# Reading a minibinder's interface with a formyl transferase domain

The starting design is a 64-residue minibinder that rests its second and third helices and its C-terminal tail against a formyl transferase N-terminal domain-containing protein from Bradyrhizobium. All structures and outcomes here are computed, and none is measured.

Target sequence: MFEGLVLLTEAAEQVALSRILRSHRPDLTIRPVSGTEELRGIETAFLRNARLVAFASTAIVPADLLASLGYGAYNFHPGPPNYPGWAPAHFALYDRASEFGVTFHAMIEQVDAGTIFDVASFPIPETCGLLGLGELTYTHLLKLFGAWQAQLATEPVLVPRRTMPWSGRTNTRRSYRDACEIPLDISRDELWRRMRAFGGNHYGISPTISLHGVAFTATSPENA

Starting binder: MPDDFLELDDDVDFSDLSEEQKEGFLKFLEKYAKLWLKDPDNPKYKKALKLMFRYRVGQGSFFK

This is the structural model for those sequences.
Amino acid sequence: MFEGLVLLTEAAEQVALSRILRSHRPDLTIRPVSGTEELRGIETAFLRNARLVAFASTAIVPADLLASLGYGAYNFHPGPPNYPGWAPAHFALYDRASEFGVTFHAMIEQVDAGTIFDVASFPIPETCGLLGLGELTYTHLLKLFGAWQAQLATEPVLVPRRTMPWSGRTNTRRSYRDACEIPLDISRDELWRRMRAFGGNHYGISPTISLHGVAFTATSPENA
Amino acid sequence: MPDDFLELDDDVDFSDLSEEQKEGFLKFLEKYAKLWLKDPDNPKYKKALKLMFRYRVGQGSFFK
């Protein structure tokens, strides 16, 4: 009998998503948290009767916390199954992908590797920059949450709607940083690929050339 | 000014808000998120969703 839900997301979603979940289960105890430090503060007795739901979060759920959850952990990943891990939208733009998506999946210790329960796909417009892709992704991710709102609040065991494998390399913060290390002999086309994808100064990381130990960082265009 | 949030430009910068402004905006989001999930194609709610995304970006929690 699950009585609790750990909602791992940011302030923008915490109140609204909690209210939506409680509309299906008024007695559900929801613990909104935004990071790993807050996760570690949740008592084990609560976790034994709780489910974790992550929504567009970069926080890592510790393996011992995953094992303590009596009703599993589930994630709303802002990328399709071929973009597991960090910065899926950035890497999709770098790859010049024509399709993107969002994924609802079970969480296991390996990031973005648990059973996929549902996906939504959408085309990437040719002229779409990173902010445009982020907005589409966010919209589809909330719609996907909406499709699961009742089950997340009421069903002790979730049933996959659409099963498919993860199919991409799992990107990391290091992958992002590495892509921002610009070699001096970079081609014009490759430089513009990296600037389009990574030039937004996200995560505190920008495309950078190192010349004799001196770093030169690109000034990002505001709109890509 | 919670009801006036729908009049903001789509490219509004939320990166430097007071705590009172954050509280007001989060109340606005709570109001519209539930309505949006019932009627996601309504043009009024599409604007609220764009602002929600811009808030997430401005607070450094989606890309930053």

Binder helix 2 lies along the target helix carrying A12, A16 and I20. Helix 3 sets F53 against the target's G134 and Y138, while its R56 forms a salt bridge with target E13. In the tail, F63 nestles among the target's H90, L130, L131 and H202. Each variant modifies the running best, initially this design, and is compared with it.

## Helix 2 and the loops

Q: Binder L37 leans against target I20. What does L37K do?

A: The variant is predicted to bind worse. Lysine finds no lasting contact, which suggests that a charged side chain is a poor partner for this nonpolar spot.

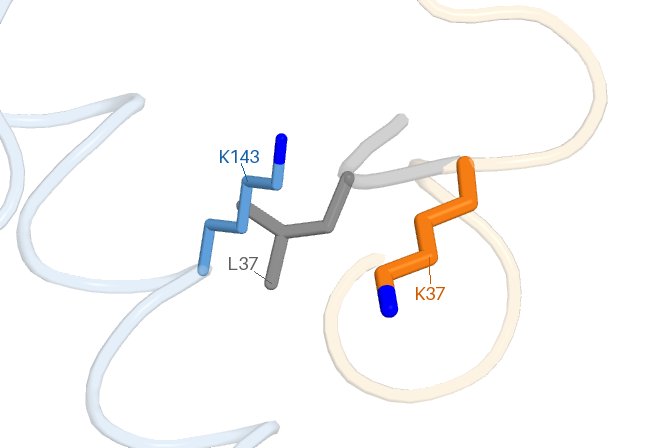
L37K near target K143, with the old binder laid onto the new pose, the old side chain gray, the new one orange and target residues blue. Only one of the repeated predictions is pictured each time, with dashes for its possible hydrogen bonds; the text counts only contacts that most of the models share.

Q: Binder D9 has no stable target contact, and S61 touches target E10. How does D9P/S61T fare?

A: It outperforms in silico and becomes the running best. P9 remains without a partner and T61 still meets E10, so these contacts do not explain the gain. Either substitution might stiffen its loop.

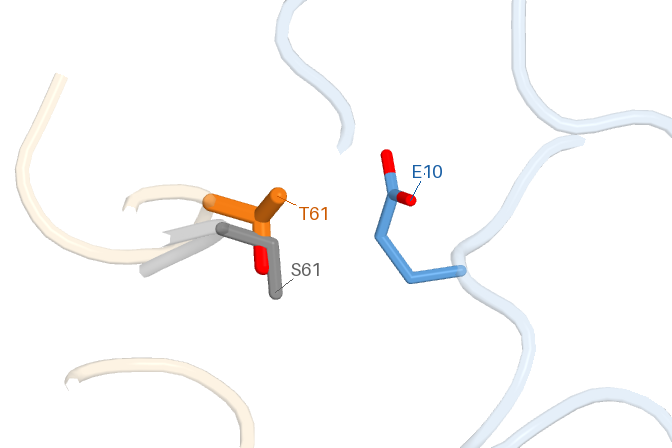
S61T beside target E10.

## The face of helix 3

Q: Binder F53 covers the target's L131, G134, E135 and Y138. What follows from F53N?

A: Predicted affinity is lower. Asparagine hydrogen-bonds to the backbone of G134 and E135 but gives up L131, and binder F63 loses target H90 and H202. The new polar bonds apparently cannot replace a broad nonpolar ring.

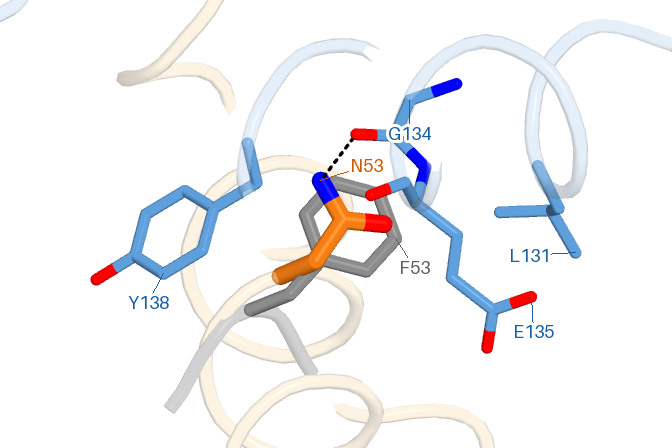
F53N among target L131, G134, E135 and Y138.

Q: Besides its salt bridge, binder R56 hydrogen-bonds to target T9 and the backbone of target F55 and A56. What if it changes along with the same phenylalanine, in F53I/R56H?

A: This variant underperforms badly in silico. Isoleucine misses target L131. Histidine hydrogen-bonds to target E13 but lacks the salt bridge and arginine's other bonds. Both side chains may be too short, though their effects cannot be separated.

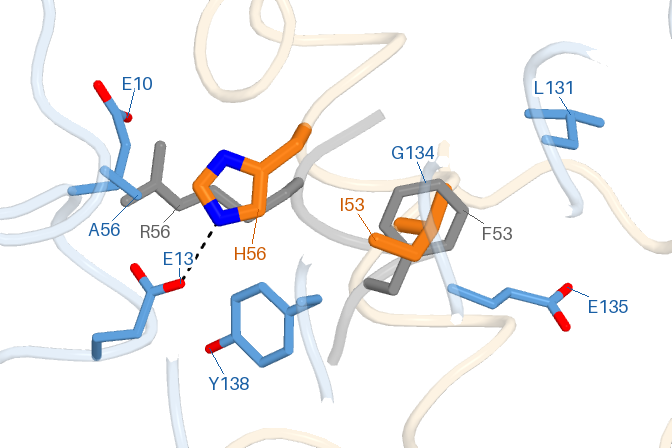
F53I/R56H with target E10, E13, A56, L131 and Y138.

Q: The patch under binder F53 includes the target's acidic E135. How does F53R do?

A: It is computed to be strongly unfavorable, and no reliable binding arrangement emerges. As with asparagine, the likely problem is a polar group on a surface that prefers a hydrophobic ring.

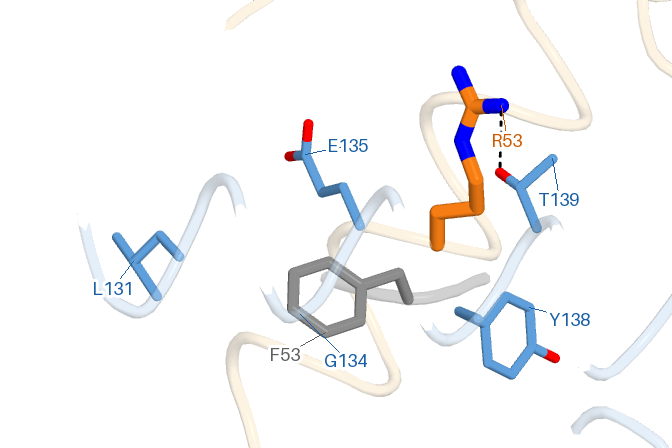
F53R with target L131, G134, E135, Y138 and T139.

## The tail and the helices together

Q: In the running best, M52 and F53 both touch target Y138, and F63 occupies the pocket by target H90 and L130. What comes of M52W/F53W/F63H?

A: Predicted affinity is far lower. W52 meets target A12 and E13, W53 loses target L131, and H63 trades the pocket for target T58 and Y203. Helix 2 also sheds contacts with target A11, A12 and A16. Crowding by the tryptophans and a vacated pocket are both plausible causes.

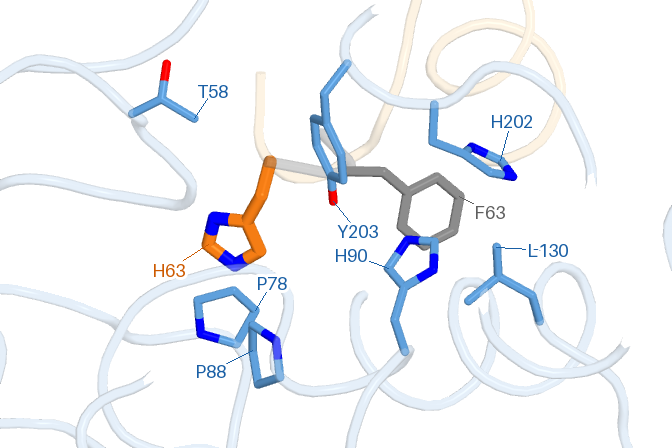
F63H with target T58, H90, L130, H202 and Y203.

Q: Binder L37 touches target I20, T61 touches target E10, and K64 only grazes target T58, W86 and Y203. What about L37A/T61S/K64R?

A: The combination is predicted to bind much worse. R64 settles against the residues that lysine grazed, but A37 and S61 make only faint contact. Lost packing may outweigh the addition, or arginine may itself pull the tail out of place.

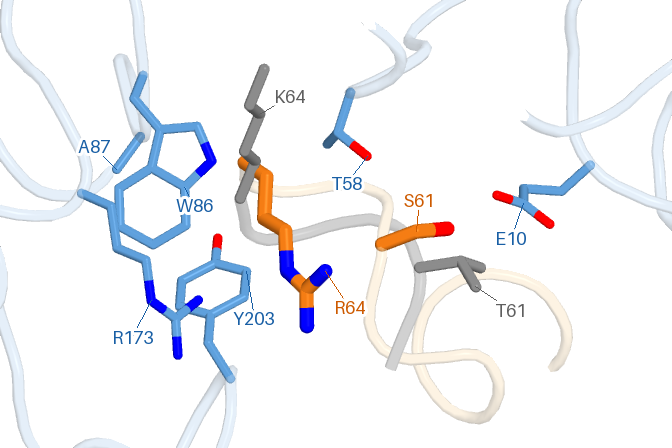
T61S/K64R with target E10, T58, W86 and Y203.

Q: Binder A33 sits on target A16, a helical turn from where L37 meets target I20. What is the effect of A33S/L37I?

A: Predicted affinity is about the same, so the running best stays. Both contacts survive, and binder P40 picks up target K143. Serine is still small and isoleucine still hydrophobic, which probably explains the tolerance.

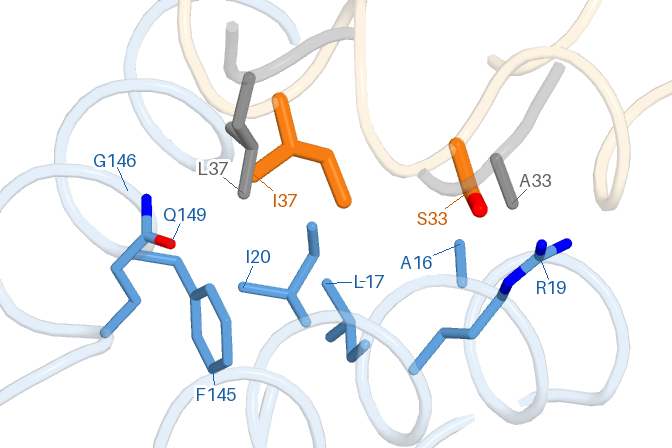
A33S/L37I with target A16, I20, G146 and Q149.

Q: Binder R56 holds the polar network around target E13, F63 fills its pocket, and K64 skims the surface. How does R56G/F63Y/K64R compare?

A: It underperforms by a wide margin in silico, with no dependable placement on the target. Glycine cannot make arginine's bonds and may loosen helix 3, although either tail substitution could share the blame.

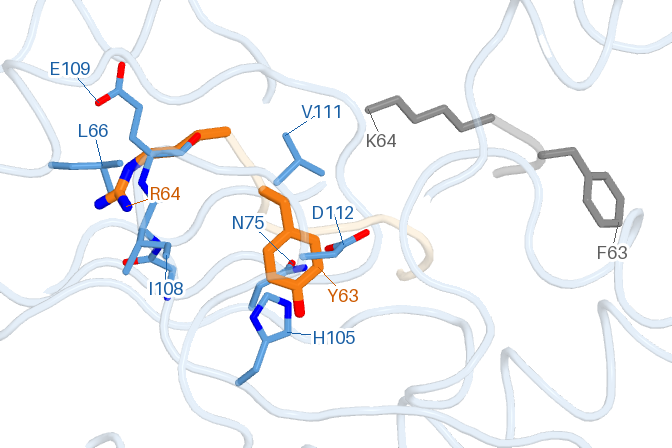
F63Y/K64R, with the variant laid onto the earlier design's pose and target residues including H105, M107, E109 and D112.

Q: What happens when binder K64, with its glancing contact at target T58, W86 and Y203, changes alone in K64T?

A: The substitution is computed to be roughly neutral and is not kept. Threonine brushes the same residues, suggesting that lysine contributes little in this design.

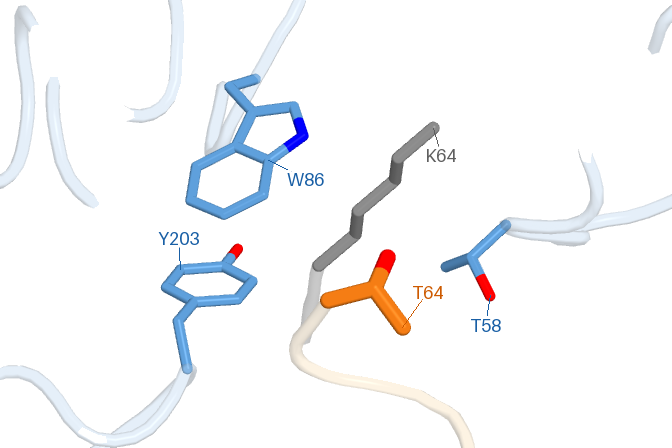
K64T beside target T58, W86 and Y203.

Q: Binder L29 rests on target A12, R54 scarcely reaches target L131, and F63 sits in the pocket. Where does L29F/R54W/F63W lead?

A: It is predicted to bind better and becomes the running best. F29 keeps A12, while W54 lies against L131 and hydrogen-bonds to target E135. W63 retains the pocket contacts and adds packing against target Y203. Binder K50 and K64 gain salt bridges to target E135 and E10, respectively. Larger aromatic surfaces may fill the interface better, but no single substitution can take the credit.

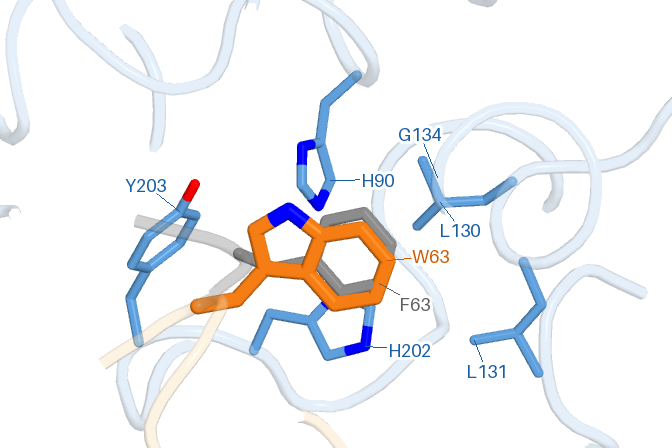
F63W among target H90, L130, L131, G134, H202 and Y203.

Q: Binder M52 now touches target E13 and Y138, and K64 pairs with target E10. What does M52L/K64R bring?

A: The pair is computed to be highly unfavorable. Leucine keeps only Y138, and arginine leaves E10 for target T58, A87 and Y203. Binder W63 also loses target L131, and K50 loses its salt bridge. Every variant containing K64R fares poorly, perhaps through a shifted tail, but that substitution is never tested alone.

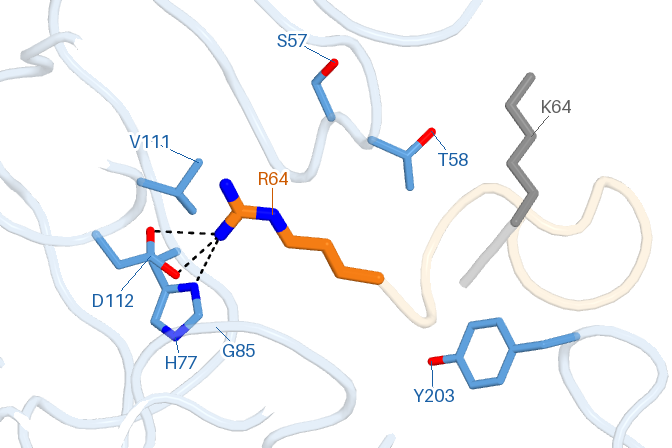
K64R with target S57, T58, H77 and Y203, the old binder laid onto the new pose.

## Around the aromatic contacts

Q: Binder F29 contacts target A12. What does adding a hydroxyl through F29Y do?

A: Predicted affinity is higher, and the variant takes over as the running best. Y29 spreads across target A12, E13 and A16 and hydrogen-bonds to target Y138. That bond is the likely benefit, since it lets one side chain link two target helices.

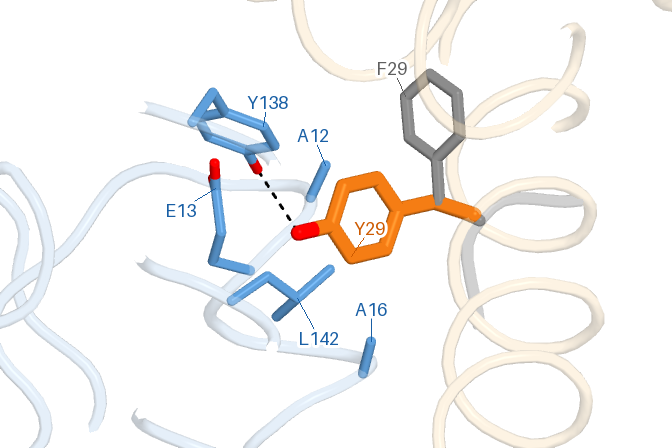
F29Y with target A12, E13, A16, Y138 and L142.

Q: Binder K34 lies against target I20, and K64 still pairs with target E10. How does K34H/K64G perform?

A: It is predicted to bind far worse. H34 has no persistent contact, and G64 merely skims target Y203. The lost packing, the lost salt bridge or a floppier tail could each contribute.

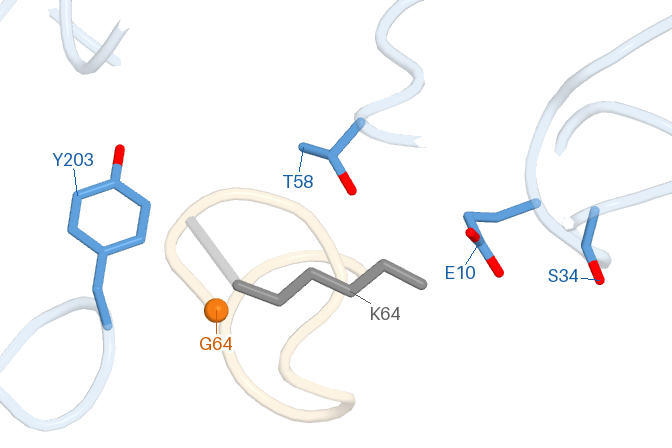
K64G with target E10, S34, T58 and Y203.

Q: Binder K50 touches target E135, now without a salt bridge. What results from K50R?

A: The variant performs about equally in silico and is not carried forward. Arginine forms the bridge, while binder M52 loses target Y138. These may offset each other, or the charge pair may barely repay the cost of shedding water.

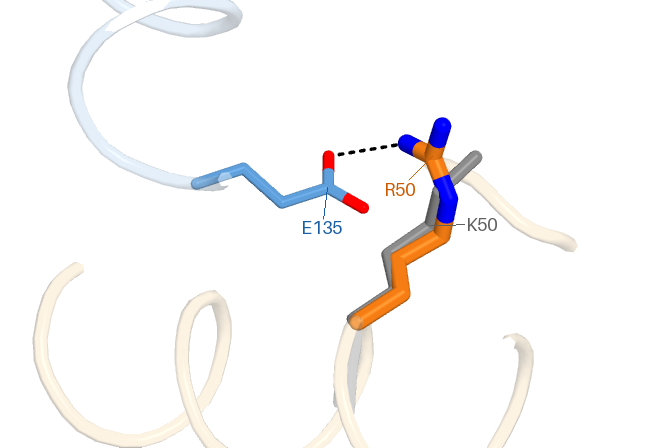
K50R beside target E135.

## The interface as a whole

The best design carries D9P/L29Y/R54W/S61T/F63W and is predicted to bind far better than the start, with a confidently modelled interface.

Final binder: MPDDFLELPDDVDFSDLSEEQKEGFLKFYEKYAKLWLKDPDNPKYKKALKLMFWYRVGQGTFWK

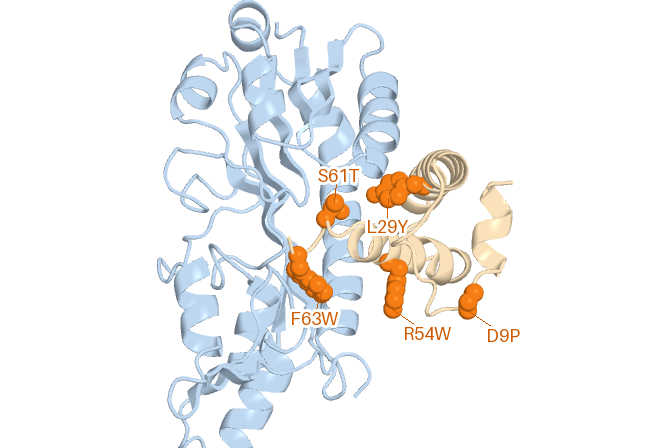
The final complex, with the target pale blue, the binder pale orange and side chains that differ from the start as orange spheres.

The predictions favor aromatic side chains at the binder's main contacts: phenylalanine at 53 over target G134 and Y138, tyrosine at 29 bonding to that same Y138, and a large ring at 63 in the pocket by target H90 and L130. Tryptophans at 54 and 63 are supported only as part of a group, as are proline at 9 and threonine at 61.

They also favor a hydrophobic residue at binder position 37 and, judging from combined substitutions, keeping R56 for its network around target E13, along with M52, K34 and K64. They argue against polar replacements at 53, lysine at 37 and, less certainly, shorter residues at 56, histidine at 63 or arginine at 64. An added hydrogen bond or salt bridge does not by itself raise predicted affinity, and seems most useful when the side chain also keeps its packing.